# Designing a minibinder against an AsnC family transcriptional regulator

The target is an AsnC family transcriptional regulator from Cytophagales.

Target sequence: MMDKLNWSILKLLQENARLSYVEIGKQVGLSAPAVAERIARMEEKGLIEHYRACLNLSEIGLPLTAFVSLKVRVGKLDELLRLVPDLPEIYECHRVTGNECLIMKAALRSPAQLEQLINKLMEYGEPTTSVILSSPVSHKVFQDPRAALSE

Starting binder: GRRRRRQHTIRLNVPSDASDEKLELAIELVEHFLERAAEGRPLARDGPYARRFELSVNRPSAKVARLEALVREFEASQ

This is the structural model for those sequences.
Amino acid sequence: MMDKLNWSILKLLQENARLSYVEIGKQVGLSAPAVAERIARMEEKGLIEHYRACLNLSEIGLPLTAFVSLKVRVGKLDELLRLVPDLPEIYECHRVTGNECLIMKAALRSPAQLEQLINKLMEYGEPTTSVILSSPVSHKVFQDPRAALSE
Amino acid sequence: GRRRRRQHTIRLNVPSDASDEKLELAIELVEHFLERAAEGRPLARDGPYARRFELSVNRPSAKVARLEALVREFEASQ
Repeated sequence: MMDKLNWSILKLLQENARLSYVEIGKQVGLSAPAVAERIARMEEKGLIEHYRACLNLSEIGLPLTAFVSLKVRVGKLDELLRLVPDLPEIYECHRVTGNECLIMKAALRSPAQLEQLINKLMEYGEPTTSVILSSPVSHKVFQDPRAALSE
Repeated sequence: GRRRRRQHTIRLNVPSDASDEKLELAIELVEHFLERAAEGRPLARDGPYARRFELSVNRPSAKVARLEALVREFEASQ
């Protein structure tokens, strides 16, 4: 169970993880050592998993992003699951319910790279490419889910 | 198989907030596969498949009209 101060710290960290403990403390009404202790406990319990930079994929030469759904052929799933980690174009892969067994996220340089990726995947099933043309929500700041139930 | 080629479907659901840069990427994507279709045999010999676009748009613009025309041209070439 998380108290309100921990949720306030988590909100700030999700918005900008480079804030100093002093700055967080000013915003939530705690000393920097108290902030540090709370963050360390949340990290130790695995509630905060890690910190990482978010890249602008277009600026690093990967402007074409898409979901690739694959209806996997009978008997091909195990072989495909061994292949996917070695495909540098794929940065997320999920096994999902329904008619489409895998949903992947791809970041690509060009339509030609998309074609090359699809050629590799066609041996394993029928792909559907849904090109990402906008992302109105990319990073959601999570809040206490029980706070929405109380007024 | 013998009677039906495998299908690659490309969905282009163009939202009202799509940037000009994203529309240009969609245009480049359709142009690429239109050029491949014009070449006759656009895929490797061991895996020919049919390709189709599913296009949905919400508002007109010059780039959206160009995208629509390119998709129609691709479908006519099949």

All structures and binding effects here are computational predictions, with no experimental measurements behind them.

## 1. I10H/E28I

I10H/E28I is predicted to bind far worse than the starting sequence, which remains the parent. Binder I10, on the first strand, grazes target T129 and V131, while E28, on the first helix, grazes target P111. Polar histidine may fit poorly beside valine, but the candidate has no reliable bound model to check.

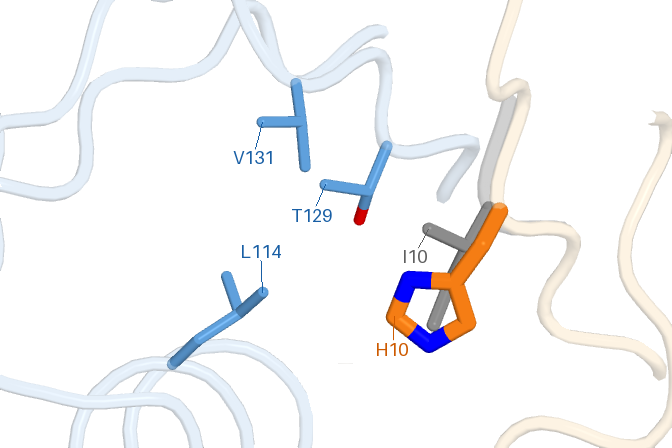
I10H near target L114, T129 and V131, with the old side chain gray, the new one orange and target residues blue. Throughout, dashed lines are the polar contacts of just the one model drawn; the text follows the consensus of the predictions, so the two can differ.

## 2. A18K/R51K

A18K/R51K is expected to hurt badly and is dropped. In the parent sequence, loop residue A18 brushes target L133, and R51, on the second strand, brushes target E115. The candidate cannot be placed confidently, and such light contacts do not explain the loss.

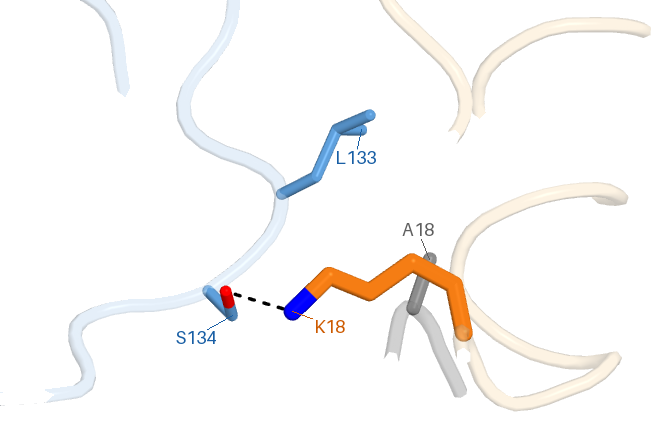
A18K beside target L133 and S134.

## 3. N13D/P60D

N13D/P60D is predicted to be neutral, so the parent sequence stays. Binder strand position 13 only skims target L133 as either amide or acid, and loop position 60 makes no lasting contact. Both new charges seem peripheral.

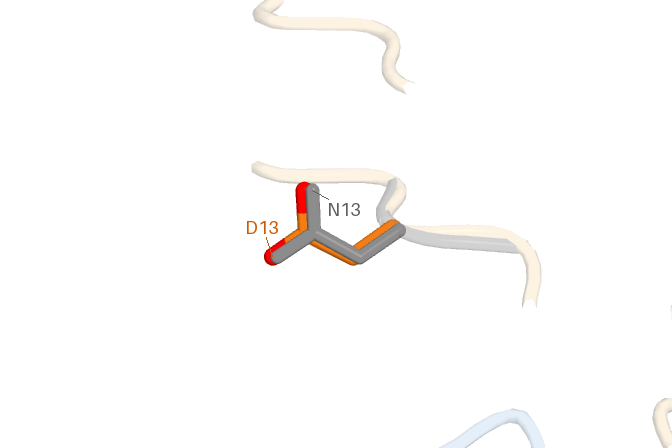
N13D, with no target residue close enough to draw.

## 4. I10T/R11V

I10T/R11V is predicted to impair binding and is not kept. Binder V11 preserves the backbone hydrogen bonds to target T129 and V131 but loses arginine's packing against target T128. T10, like isoleucine, makes only light contact. Lost packing or added polarity at position 10 may outweigh a new salt bridge from binder R51 to target E115.

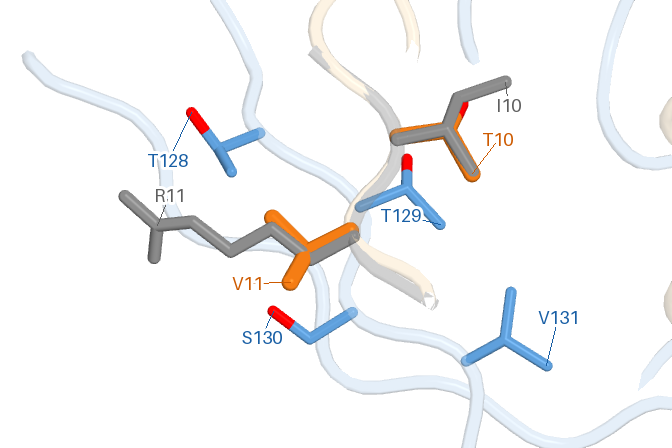
I10T/R11V alongside target T128, T129, S130 and V131.

## 5. H8I/H32R/Y49R

The H8I/H32R/Y49R candidate is predicted to bind much worse and is discarded. In the parent sequence, H8 packs against target I118 and P127 and hydrogen bonds to target T129. Binder H32 hydrogen bonds to target E115, and Y49 rests on target M122. Removing these rings together plausibly costs both packing and polar contacts, though no dependable complex emerges.

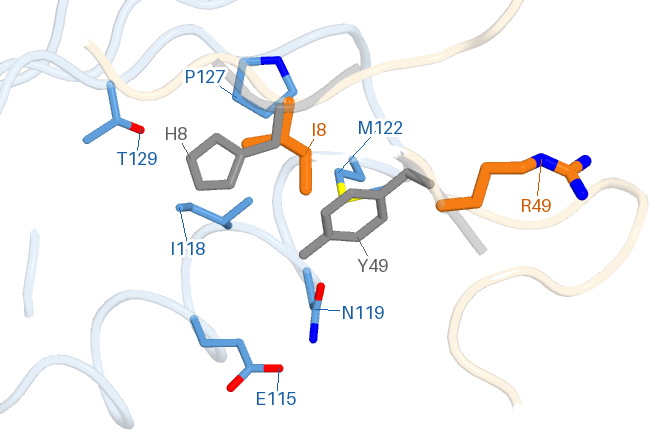
H8I/Y49R among target E115, I118, N119, M122, P127 and T129.

## 6. R6P/Q7I/E35R

R6P/Q7I/E35R is expected to help, and the candidate becomes the parent sequence. Binder R6 hydrogen bonds to the backbone of target M122 but lies near the like charge of target R73. Proline gives up that bond, removes the charge and packs against target M122 and E126.

Next door, I7 gains a backbone hydrogen bond to target E126, while helix position 35 stays out of steady contact. Reduced repulsion and a stiffer entry into the strand are plausible reasons, but no replacement is isolated.

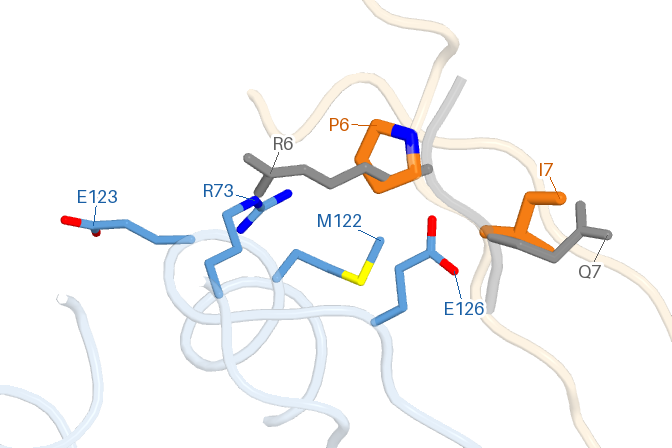
R6P/Q7I near target R73, M122, E123 and E126.

## 7. I7E/L12S

I7E/L12S is predicted to be strongly deleterious and is left behind. Binder I7 bonds to target E126 through its backbone, whereas L12 lies against target V131. Small, polar serine could forfeit that hydrophobic contact, although the bound arrangement is too uncertain to tell.

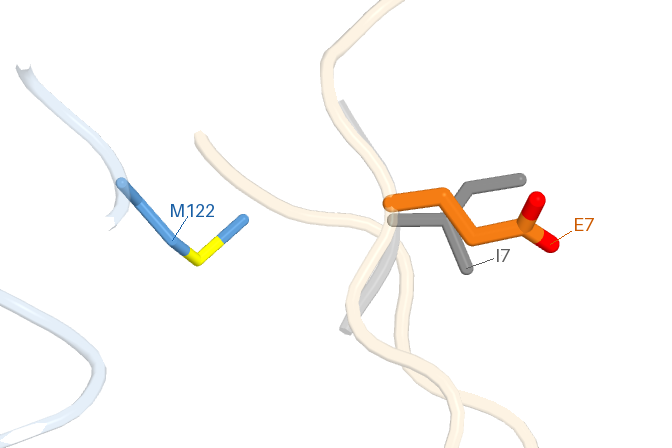
I7E near target M122.

## 8. H32Y/R59K

H32Y/R59K is predicted to improve binding, and both replacements carry forward. On the binder helix, Y32 retains histidine's packing against target P111 and A112 and a hydrogen bond to target E115, and now packs against that glutamate too. Loop position 59 has no persistent contact either way, so the larger ring is the likelier contributor, though it is not tested alone.

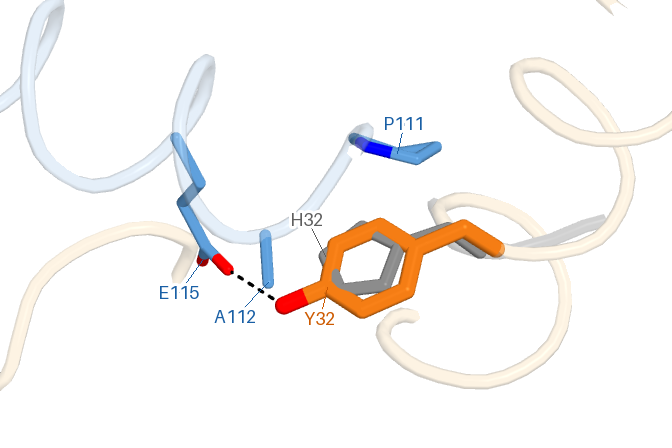
H32Y beside target P111, A112 and E115.

## 9. I10Y/Y32F

With I10Y/Y32F, the binder is predicted to bind far worse, and the parent sequence stands. Phenylalanine lacks the hydroxyl that presumably bonds to target E115. Tyrosine at position 10 may also crowd target L114, T129 and V131, which isoleucine just reaches. Without a trustworthy complex, neither explanation can be preferred.

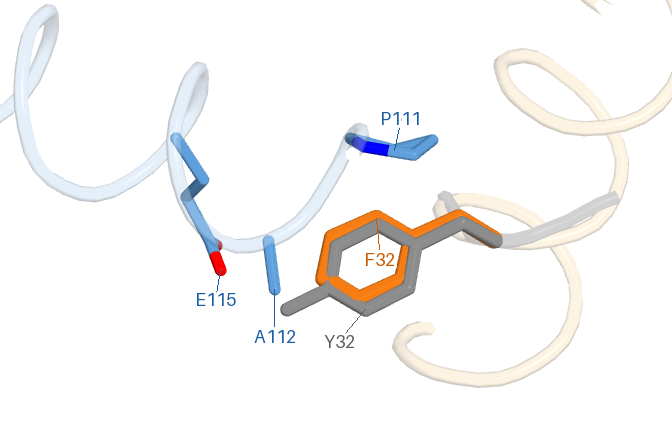
Y32F beside target P111, A112 and E115.

## 10. N13I/Y32V

N13I/Y32V is expected to hurt substantially and is rejected. Binder position 13 still only grazes target L133. V32 keeps its contact with target P111 but loses those with target A112 and E115, including the hydrogen bond. Valine seems too short to span this patch, and new packing of binder A18 against target L133 does not compensate.

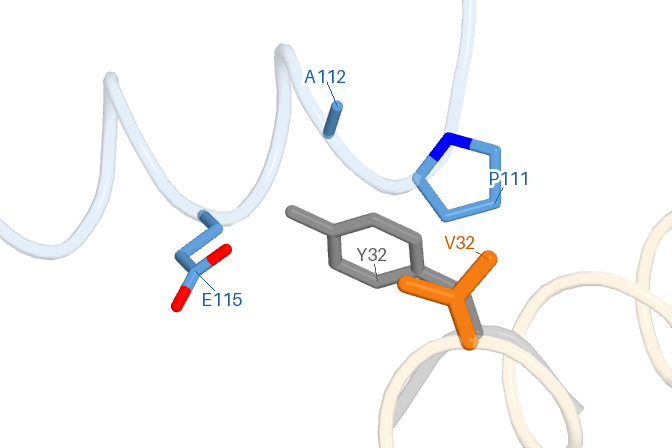
Y32V beside target P111, A112 and E115.

## 11. R5L/N13D

R5L/N13D is predicted to be beneficial and joins the parent sequence. Before and after, binder positions 5 and 13 merely brush target E126 and L133, respectively. The new contacts appear elsewhere, with binder loop residues A44 and D46 settling against target M122 and E123. The effect may be indirect, since the replaced residues' own contacts do not explain it.

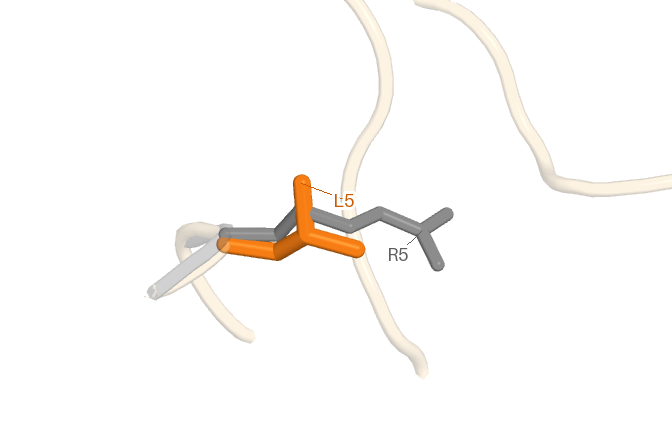
R5L, with no target residue near enough to show.

## 12. A18L/R36N

A18L/R36N is predicted to impair binding severely and is dropped. Binder R36's salt bridge to target E115 gives way to a hydrogen bond from neutral asparagine. L18 now packs against target L133 and E21 bonds to target S58, but binder V14, D17 and A44 lose contacts with target L133, S134 and N119, respectively. Both the missing charge pair and a disturbed loop could contribute.

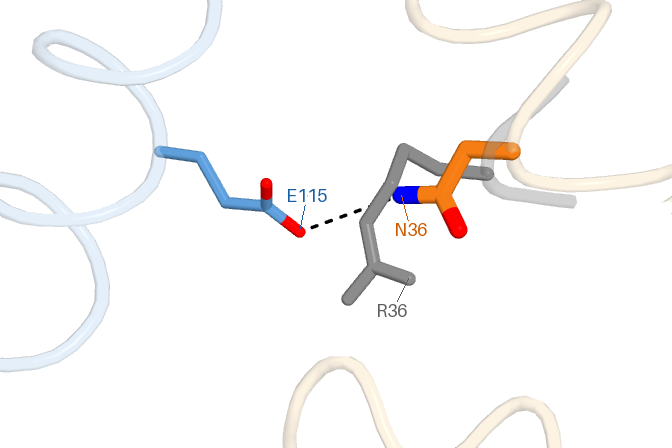
R36N beside target E115.

## 13. D17G/R36E

The D17G/R36E candidate is predicted to bind worse, so neither replacement is retained. Glycine removes the binder loop's hydrogen bond to target S134, and E36 puts a negative charge beside target E115, where arginine forms a salt bridge. Both look unfavorable, despite an added hydrogen bond from binder E21 to target S58.

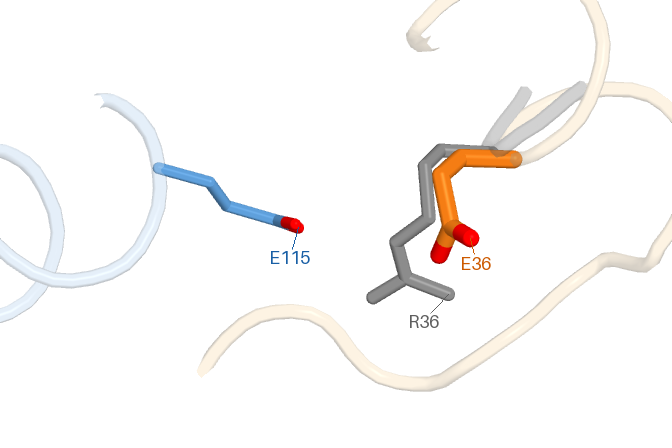
R36E beside target E115.

## 14. I7E/A62P

I7E/A62P is expected to make little difference and is not adopted. Binder E7 loses the backbone hydrogen bond to target E126, keeping only glancing contacts, and position 62 on the second helix has no steady partner. This tolerance suggests that L12S is the main problem in candidate 7, although the parent sequences differ.

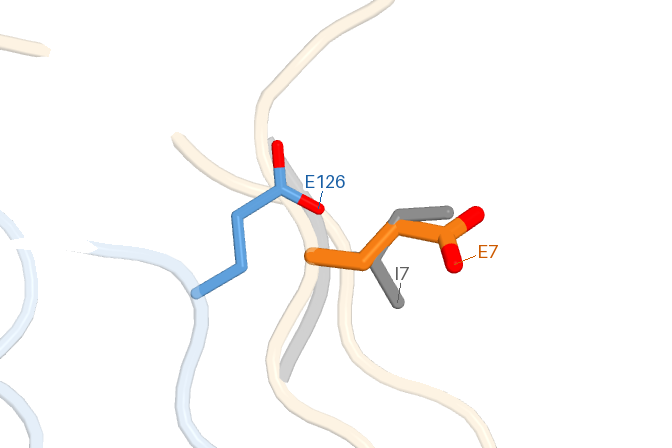
I7E near target E126.

## 15. R11E/K22R

R11E/K22R is predicted to be neutral, leaving the parent sequence unchanged. Despite the charge reversal, binder E11 keeps the strand pairing and packs against target T128 and S130, adding a hydrogen bond to the latter. R22, like lysine, bonds to the backbone of target P63 and leans on target L133. At position 11, reach may matter more than charge.

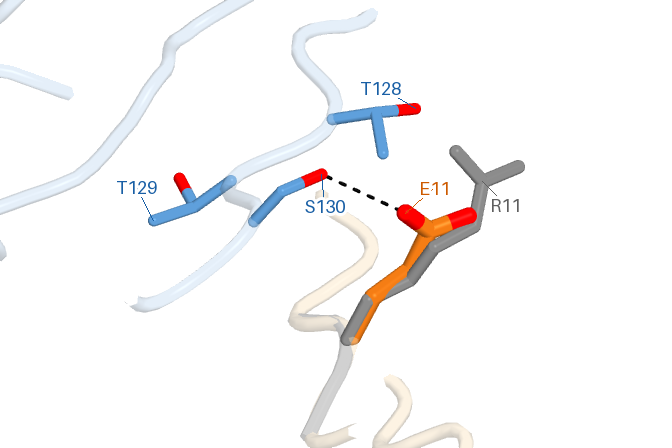
R11E alongside target T128, T129 and S130.

## 16. D13N/A18V/R45K

The D13N/A18V/R45K candidate is predicted to bind about as well as the parent sequence, which stays. Binder positions 13 and 18 still skim target L133, and position 45 still skims target N119 and E123. These modest changes at the rim appear tolerated, even though binder E28 stops packing against target P111.

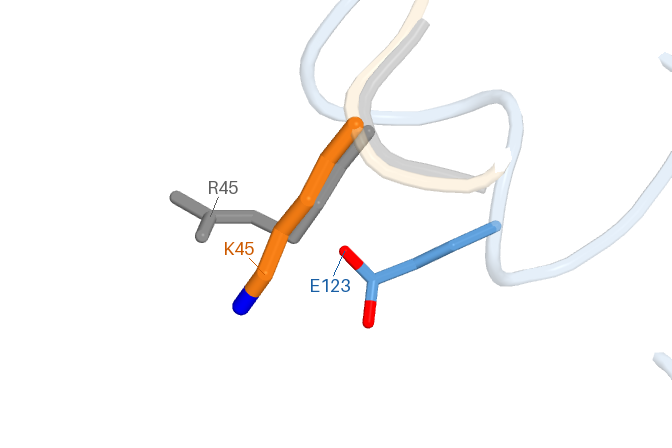
R45K near target E123.

## 17. H8L/L12Y

H8L/L12Y is expected to hurt greatly and is discarded. Leucine cannot reproduce a histidine side-chain hydrogen bond to target T129, and tyrosine may be too bulky for L12's place against target V131. These are inferences from the parent sequence, since the candidate has no convincing bound structure.

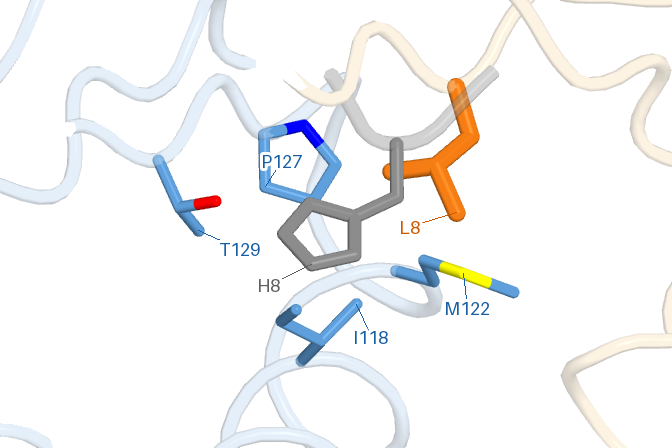
H8L among target I118, M122, P127 and T129.

## 18. P15T/R36N

P15T/R36N is predicted to be highly deleterious and is not kept. Binder T15 loses proline's packing against target L133, although A18 gains some there. N36 again trades the salt bridge to target E115 for a hydrogen bond. The repeat points toward a need for positive charge, but R36N is accompanied by another replacement each time.

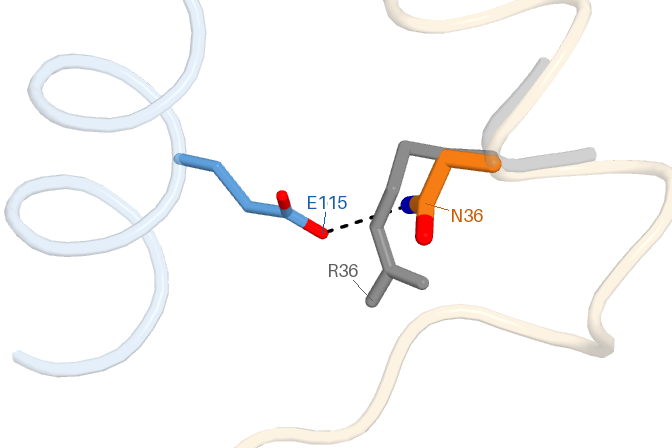
R36N beside target E115.

## 19. R11M/D17L

R11M/D17L is predicted to impair binding sharply, so the parent sequence stands. Binder M11 preserves arginine's packing and backbone bonds, whereas L17 loses the hydrogen bond to target S134. Binder F33 and A44 also stop packing against target L114 and N119. Putting a hydrophobic residue at a polar loop contact is the likelier cause, though it is not isolated.

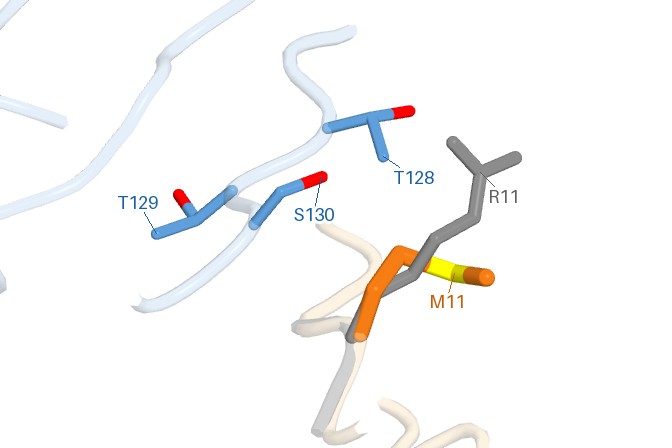
R11M alongside target T128, T129 and S130.

## The final design and what the target favors

The best design is candidate 11, which carries R5L/R6P/Q7I/N13D/H32Y/E35R/R59K and is predicted to bind far better than the start.

Final sequence: GRRRLPIHTIRLDVPSDASDEKLELAIELVEYFLRRAAEGRPLARDGPYARRFELSVNKPSAKVARLEALVREFEASQ

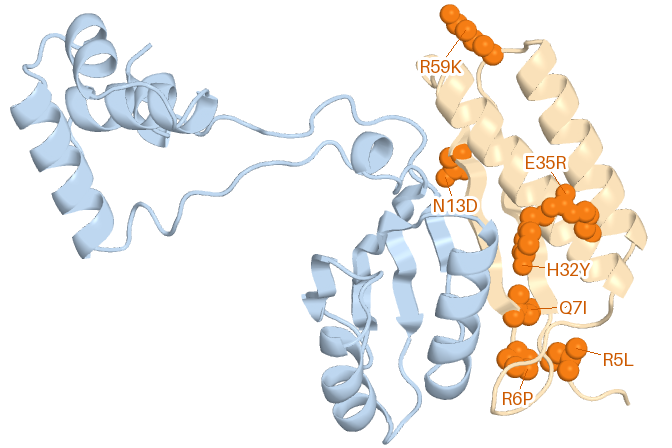
The final complex, with the target pale blue, the binder pale orange and side chains that differ from the start as orange spheres.

The predictions favor a binder strand that pairs, through the backbones of T9 and R11, with target P127, T129 and V131. Along it they prefer histidine at position 8 for packing and hydrogen bonding, aliphatic residues at 10 and 12, and a side chain of either charge at 11 that reaches target T128. Binder V14, P15 and K22 cover target L133, while D17 supplies a polar partner for target S134.

On the binder helix, L25, L29 and F33 provide hydrophobic packing, Y32 spans target P111, A112 and E115, and positive R36 pairs with that same glutamate. Binder P6, A44 and Y49 gather around target M122, with proline avoiding a like charge near target R73.

Because replacements come in groups, individual preferences remain inferences. The predictions argue against aliphatic residues at binder position 8, polar or aromatic ones at 10 and 12, and losing the hydrogen bonding of D17 or Y32 or the positive charge at 36.